Side-chain edits in a minibinder against a Neisseriaceae sensor histidine kinase

The site on this two-component sensor histidine kinase from Neisseriaceae posed a mixed chemical problem. Strands bearing aliphatic and aromatic side chains lay beside loops carrying charges of both signs, so a binder had to cover a greasy surface while accommodating the polar groups around it.

Target sequence, possibly a single domain of the protein: MPASRKLQYALSFLLGATAATATLFILSAHYSDYRRRAEIQREIQLLQPLQTQLAQELATGGIRSNLPSIQRQHPAVRAVSRDGWILLATPRFGQSVLLIPQQQNGQTVWQPHYNDVDQVINNKALCF

Starting minibinder, 82 residues: MIGKDKKGNLFIYLDKKDENIEEAKKVAEKFKEKIEKKFGKKVNIKYIEEDYDNSSIIEILKFLMKSKIDFEKLVKILEKAA

Predicted starting complex, target first:
Amino acid sequence: MPASRKLQYALSFLLGATAATATLFILSAHYSDYRRRAEIQREIQLLQPLQTQLAQELATGGIRSNLPSIQRQHPAVRAVSRDGWILLATPRFGQSVLLIPQQQNGQTVWQPHYNDVDQVINNKALCF
Amino acid sequence: MIGKDKKGNLFIYLDKKDENIEEAKKVAEKFKEKIEKKFGKKVNIKYIEEDYDNSSIIEILKFLMKSKIDFEKLVKILEKAA
């Protein structure tokens, strides 16, 4: 094999190895992100009874439930504000979501606001 | 409580009787500094004597400071929550 062809094969191999490595990183990040999203979505679904309870409390003069009693039934809840804001966090992946109540069609709906977080991957913590 | 006034300035209510008021004050001041420096909007911190859960507001402010939610989205969130 001519020496110039050996160089071409070596360069092609290095390019292919680089592309394969980059592909594995991308796939690994997508899998990790999928698991985090699935865990948070499950925790939000489990909150339906709490959301119903808090909607009734908001309608009748304000949030009266205390955080410890809420956390006993819903361990992923980290905070509940007097305005009905719910902060969820999972301890395993550090994923968090802020649920903010809004009136839609005469019903109270909690809108999710995700921390934009690949925080496990990116330690440049602050968003400003 | 987190709110917005008519001019679009933010305000934060803290319970001054809560045992964690000093931590709440530090976190609220840090949030105020970031928002005023970054966006030029005034953030007012008000101390009240109502049964407010300062620990919940502390966690929420920490979340907002770590978030990549831009300021315009934050203001819209606050407007809809009022």

All structures were computed, and each effect reported here rests on a prediction model's score for the interface, with nothing measured. Every trial edited the reference, the best binder up to that point, and was compared with it.

Trial 1 applied p.Lys66Ser to the binder's second helix, where the lysine only grazed target Asn115. Predicted binding was essentially unchanged, and the starting design remained the reference. The serine formed a hydrogen bond to Asn115, but such a bond at the interface rim may offer little over one to water.

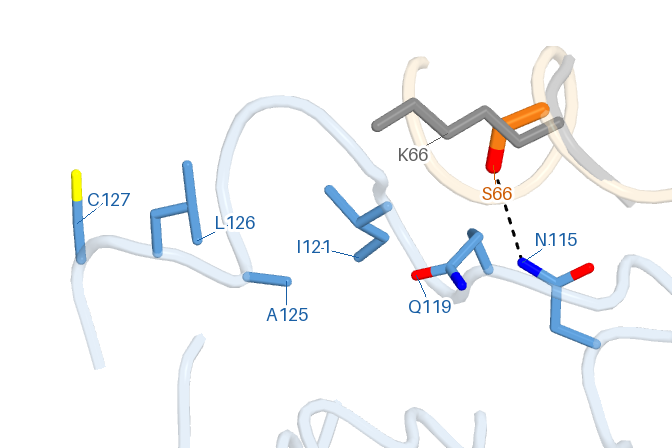
The p.Lys66Ser edit near target Asn115 and Cys127, with the old side chain in gray, the new one in orange and target residues in blue. In every panel, a dashed line is a polar contact in that particular model; the text goes by what most predictions agree on, which may be fewer bonds.

Trial 2 made p.Phe63Ile in the same helix. The phenylalanine lay against target Leu87, Ser96, Val97, Leu98, Tyr114 and Asn115. The variant came out far behind in the prediction and was discarded. The model could not place it reliably. Isoleucine is also hydrophobic, but its smaller, branched shape probably could not cover the patch that the flat ring had spanned.

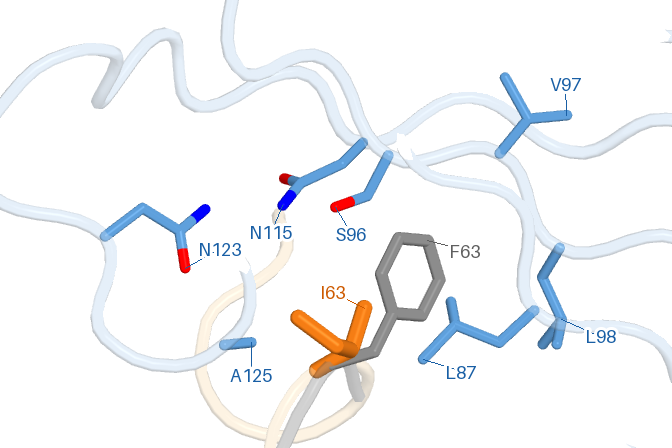
The p.Phe63Ile edit with target Leu87, Ser96, Val97 and Leu98.

Trial 3 combined p.Asp15Asn, in the second strand, with the loop edits p.Glu50Asp and p.Asn54Asp. Glu50 formed a salt bridge with target Arg82, while the other two had no lasting contact. Predicted binding was greatly improved, and this design became the reference. Asp50 kept the salt bridge and also packed against Arg82, and Asp54 leaned on that arginine and hydrogen-bonded to its backbone. Binder Tyr52 gained contacts with target Ile63 and Arg64 and a hydrogen bond to the Ser65 backbone. Asn15 stayed off the target. Two short acidic side chains around the arginine plausibly settled the loop, although no edit was tested separately.

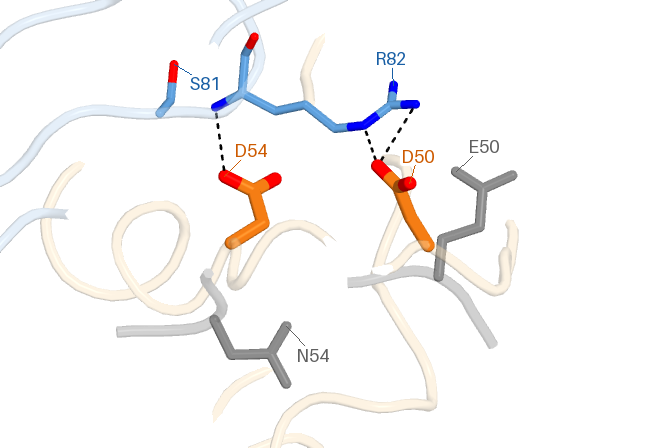
The p.Glu50Asp and p.Asn54Asp edits beside target Ser81 and Arg82.

Trial 4 introduced p.Glu49Lys, p.Tyr52Phe and p.Lys66Ser. Only Tyr52 had steady contacts, touching target Ile63, Arg64 and Arg82 and hydrogen-bonding to the backbones of Ser65 and Val80. The variant was inferior by the score and was not kept. Phe52 rested on target Ile63, Ser81 and Arg82 without either hydrogen bond, Lys49 made no contact, and Ser66 brushed target Val117. The missing hydroxyl was a likely cause, though the charge reversal near the acidic loop residues could have contributed.

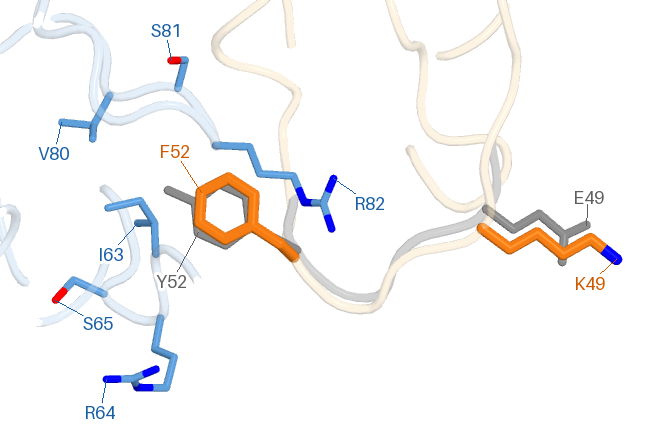
The p.Tyr52Phe and p.Glu49Lys edits with target Ile63, Ser65, Val80 and Arg82.

Trial 5 tested p.Ile35Val in the first helix, at a residue with no consistent target contact. The prediction put it about level with the reference, which was retained. Val35 touched target Phe128, while binder Ile69 picked up target His113 and the backbone of binder Ile77 bonded to target Gln102. These additions apparently counted for little.

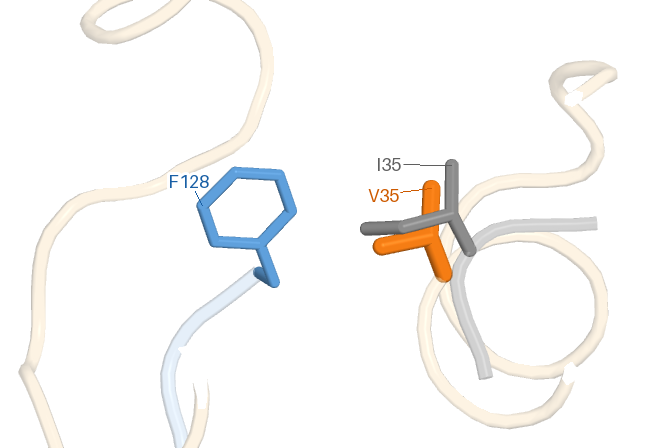
The p.Ile35Val edit near target Phe128.

Trial 6 made p.Leu64Val in the second helix, where the leucine sat against target Leu98. Predicted binding was sharply reduced, so the leucine stayed. Valine scarcely reached Leu98, and the neighboring binder Phe63 lost target Val97, Tyr114 and Asn115, although binder Ile60 gained target Ala79. Valine is shorter and less suited to helices, and it probably loosened the fit of this whole helical face.

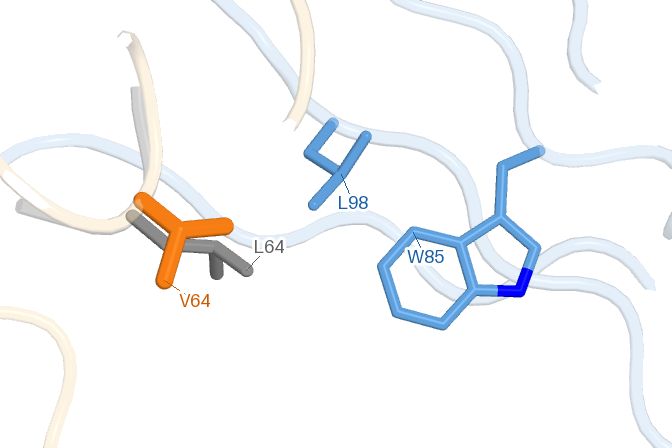
The p.Leu64Val edit with target Trp85 and Leu98.

Trial 7 placed p.Phe11Asn in the second strand, where the ring had no regular contact with the target. Predicted binding was about the same, and the edit was not adopted. The asparagine made no contact either, which likely explained why the interface tolerated so large a chemical change.

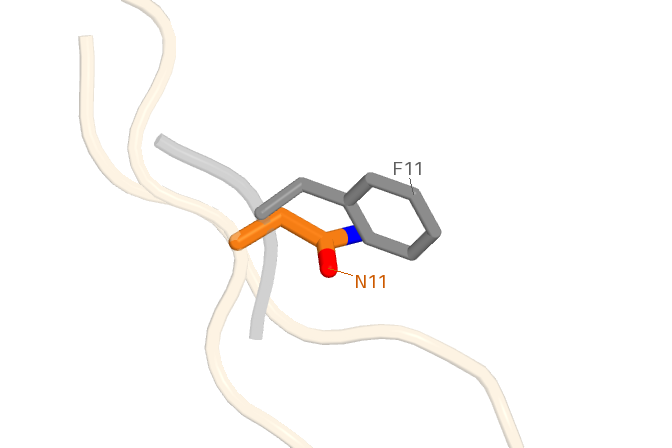
The p.Phe11Asn edit, with no target residue close enough to draw.

Trial 8 joined p.Lys4Ile, in the first strand, to p.Tyr52Phe and p.Lys66Ser. Neither lysine held a steady contact, whereas Tyr52 bridged the target's Ile63 to Ser65 loop and its Val80 and Arg82. The design was far inferior by the score and was dropped. Phe52 retained only Arg82, Ile4 touched nothing and Ser66 skimmed target Asn115. The binder's tail also lost target Gln102 and Gln103. Suspicion again fell on the absent hydroxyl, though the effect of Ile4 could not be separated.

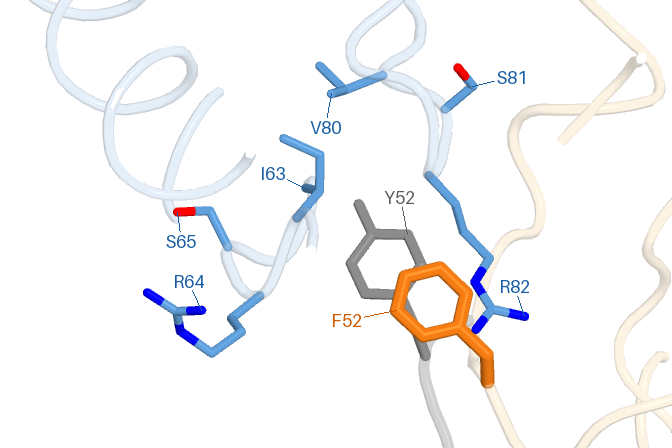
The p.Tyr52Phe edit among target Ile63, Arg64, Ser65, Val80 and Arg82.

Trial 9 comprised p.Tyr52His, p.Glu59Arg and p.Phe63Ile. Tyr52 held its two backbone hydrogen bonds, Glu59 in the second helix lightly touched target Arg78, Ala79 and Leu87, and Phe63 covered the patch around target Leu87 and Leu98. This variant fell far behind in the prediction and was set aside. No dependable arrangement emerged. The p.Phe63Ile edit had been very costly alone and might have sufficed, while an arginine near target Arg78 could have added repulsion.

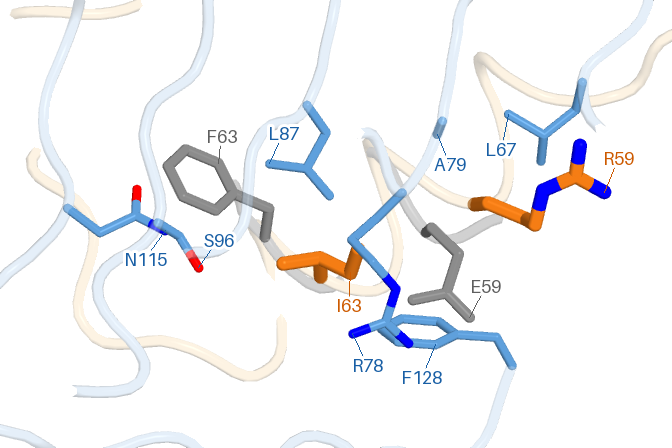
The p.Phe63Ile and p.Glu59Arg edits with target Arg78, Ala79, Leu87 and Ser96.

Trial 10 changed three loop residues with p.Asp50Leu, p.Ile69Thr and p.Ala82Gln. Asp50 paired with target Arg82, Ile69 grazed target His113, and Ala82 lay against target Gln103. Predicted binding was greatly reduced, and the reference stood. Leu50 and Gln82 had no steady contacts, and binder Tyr52 left the target's Ile63 to Ser65 loop, gaining a hydrogen bond to Arg82. Thr69 bonded to target Asp116, and binder Asp70 to the backbone of target Asn115. These new bonds apparently could not offset the losses, among which the salt bridge seemed most important.

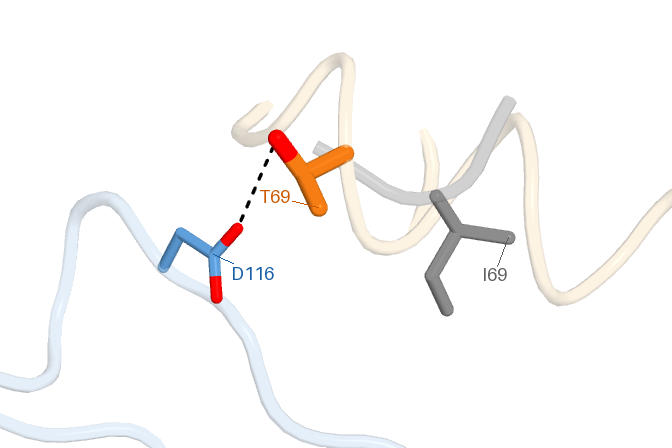
The p.Ile69Thr edit beside target Asp116, with the old binder laid onto the new pose.

Trial 11 brought together p.Tyr52His, p.Ile60Leu and p.Ala81Ile. Tyr52 bonded to the backbones of target Ser65 and Val80, Ile60 in the second helix nestled against target Ser81, Trp85 and Leu98, and Ala81 in the tail brushed target Pro101 and Gln102. By the score the variant was much inferior, and it was not retained. Its placement was too uncertain to read contacts from. Histidine may have been too short for the tyrosine's bonds, and leucine may have fitted poorly beside Trp85.

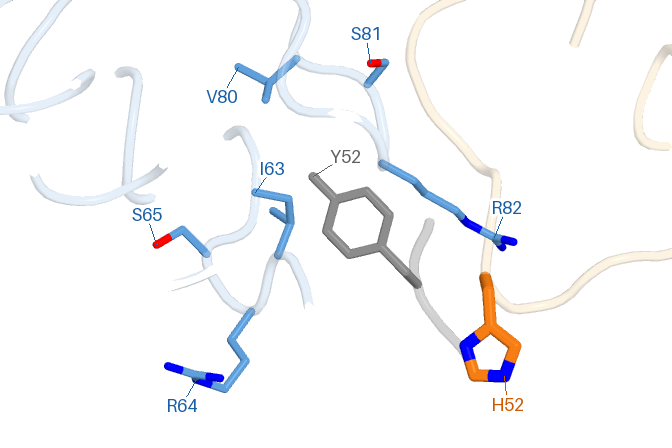
The p.Tyr52His edit with target Ile63, Ser65, Val80 and Arg82.

Trial 12 made p.Glu79Lys near the binder's C terminus, at a loop residue without a stable target contact. The variant came out ahead in the prediction and became the reference. Lys79 made no contact either, but the binder shifted on the target. Its first helix now engaged, with Ile35 and Phe39 against target Leu126 and Lys38 hydrogen-bonded to the backbone of target Ala125. Binder Phe63 gave up target Val97 and Tyr114, and binder Lys80 left target Gln102. The added hydrophobic contact may account for the gain, but the contacts did not explain how the charge reversal caused the shift.

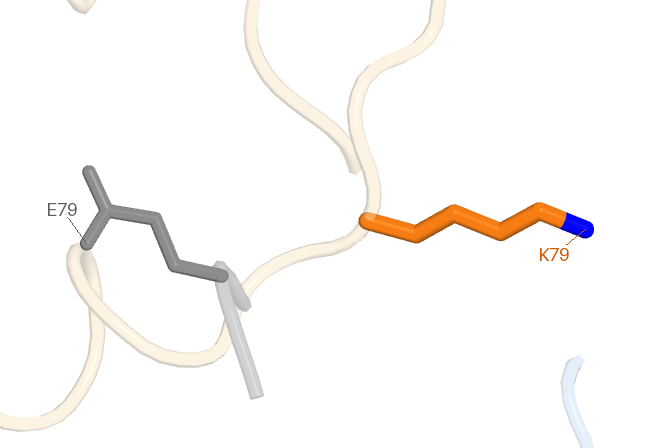
The p.Glu79Lys edit, with the old binder laid onto the new pose and no target residue near enough to draw.

Trial 13 carried p.Leu14Ile, p.Tyr52Phe and p.Glu72Asp. Leu14, in the second strand, was clear of the target, Tyr52 retained its bonds to target Ser65 and Val80, and Glu72 in the third helix just reached target Lys124. Predicted binding was strongly reduced, and none of the edits was kept. Phe52 touched target Ile63, Ser81 and Arg82 without hydrogen bonds, and Ile14 and Asp72 had no contacts. The binder moved again, losing the first helix's hold on target Ala125 and Leu126. Every design with Phe52 had fallen behind, which pointed to the hydroxyl without isolating it.

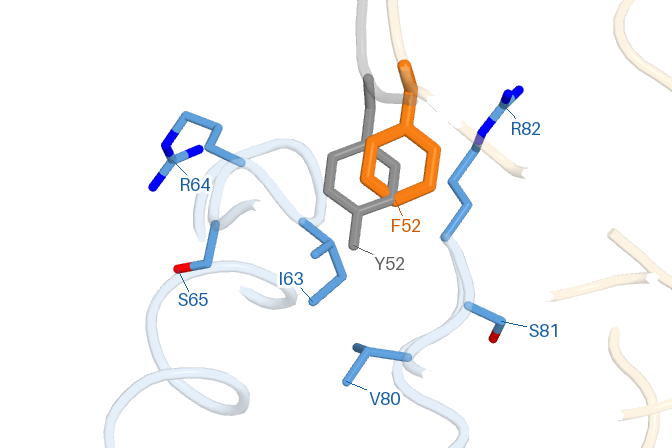
The p.Tyr52Phe edit beside target Ile63, Ser65, Ser81 and Arg82.

Trial 14 combined p.Lys38Met, p.Asp54Thr and p.Ile60Leu. Lys38 bonded to the backbone of target Ala125 and touched Phe128, Asp54 bonded to the backbone of target Arg82, and Ile60 met target Ser81, Trp85 and Leu98. The design finished far behind in the prediction and was discarded. The model found no convincing complex. Methionine lacks lysine's hydrogen-bond donor, threonine lacks aspartate's charge, and leucine branches differently from isoleucine, so any of them could have contributed.

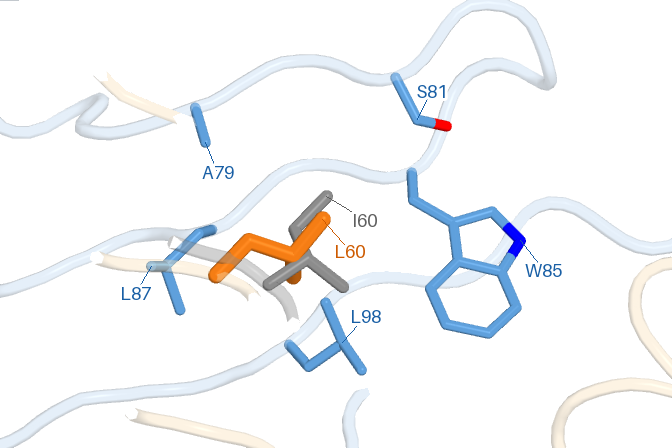
The p.Ile60Leu edit with target Ser81, Trp85, Leu87 and Leu98.

Trial 15 applied p.Lys66Ser alone, with the lysine now in faint contact with target Cys127. Predicted binding was effectively unchanged, and the reference was kept. Serine touched Cys127 just as lightly. Together with trial 1, this suggested that the edit was not the main cause of the losses in trials 4 and 8.

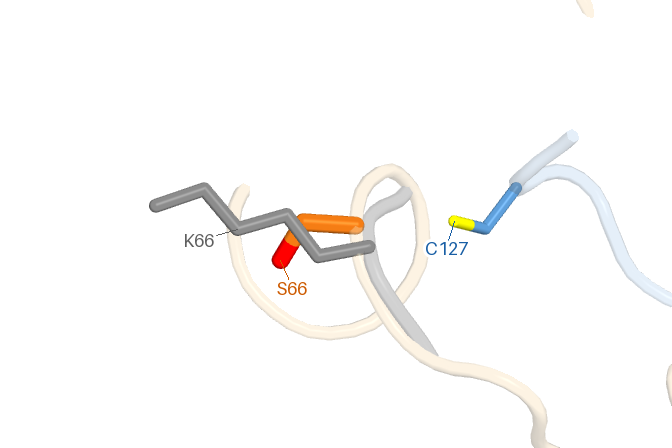
The p.Lys66Ser edit near target Cys127.

Trial 16 introduced p.Phe39Tyr, p.Ile60Glu and p.Phe63Tyr. Phe39 rested on target Lys124 and Leu126, Ile60 on target Ser81, Trp85 and Leu98, and Phe63 on target Leu87, Ser96 and Leu98. The variant was far inferior by the score and was not adopted. It could not be positioned with confidence. All three edits put polar groups at largely hydrophobic contacts, and burying a glutamate beside Trp85 and Leu98 was probably especially costly.

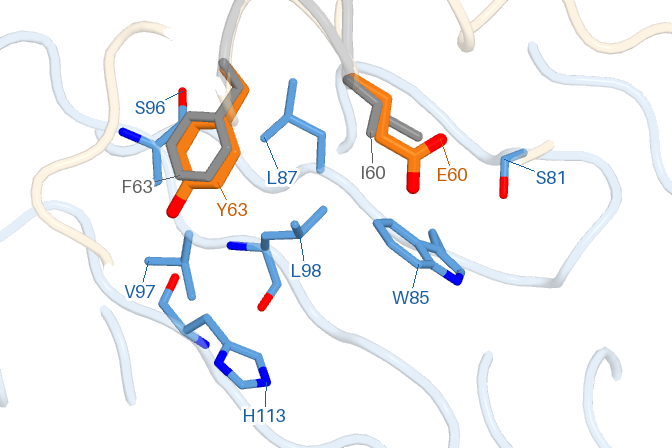
The p.Phe63Tyr and p.Ile60Glu edits with target Trp85, Leu87 and Leu98, the variant laid onto the earlier design's pose.

Trial 17 made p.Phe31Gln, p.Tyr52Asp and p.Phe71Trp. Phe31 in the first helix and Phe71 in the third both lay against target Leu126, and Phe71 also shared a main-chain hydrogen bond with target Lys124. Tyr52 spanned its usual partners, including target Ser65 and Val80. Predicted binding was heavily reduced, leaving the reference in place. No trustworthy pose was obtained. Glutamine and the bulkier tryptophan could each have spoiled the packing around Leu126, while aspartate offered neither tyrosine's ring nor its reach.

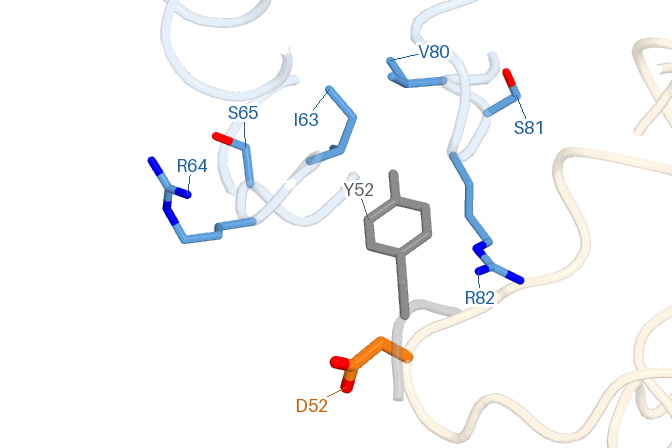
The p.Tyr52Asp edit with target Ile63, Arg64, Ser65, Val80 and Arg82.

The best design overall came from trial 12 and carried p.Asp15Asn, p.Glu50Asp, p.Asn54Asp and p.Glu79Lys. It was far superior to the start by the score, and its interface was predicted with confidence.

Final minibinder: MIGKDKKGNLFIYLNKKDENIEEAKKVAEKFKEKIEKKFGKKVNIKYIEDDYDDSSIIEILKFLMKSKIDFEKLVKILKKAA

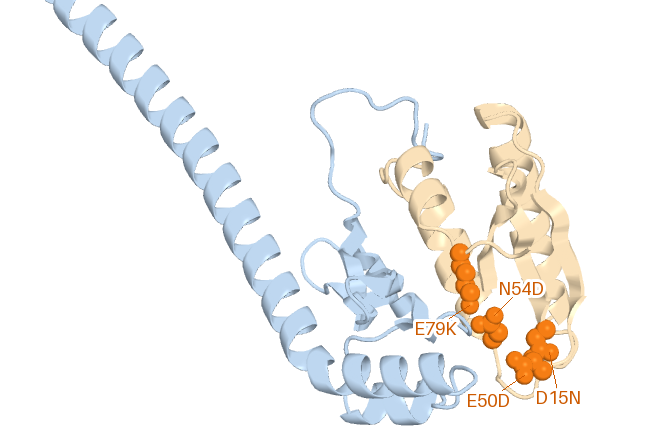
The whole final complex, with the target in pale blue, the binder in pale orange and side chains that differ from the start as orange spheres.

The predictions favored a closely fitted hydrophobic face against target Trp85, Leu87 and Leu98, supplied by binder Ile60, Phe63 and Leu64. Single edits supported the ring at 63 and the leucine at 64, while the case for Ile60 rested on combined edits. Beside this face they favored aspartates at binder positions 50 and 54 around target Arg82, and a tyrosine at 52 whose hydroxyl could reach target backbone. In the final pose, binder Phe31, Ile35, Phe39 and Phe71 gathered around target Leu126, with binder Lys38 bonding to target Ala125. Lysine was preferred to glutamate at binder position 79, though it made no direct contact.

The predictions argued against smaller branched residues at binder positions 63 and 64 and, less directly, against polar groups on the hydrophobic patches, replacing Tyr52 or removing the acids near target Arg82. The edits tried at binder positions 11 and 66 made little predicted difference, and extra contacts at the rim did not by themselves bring a better design.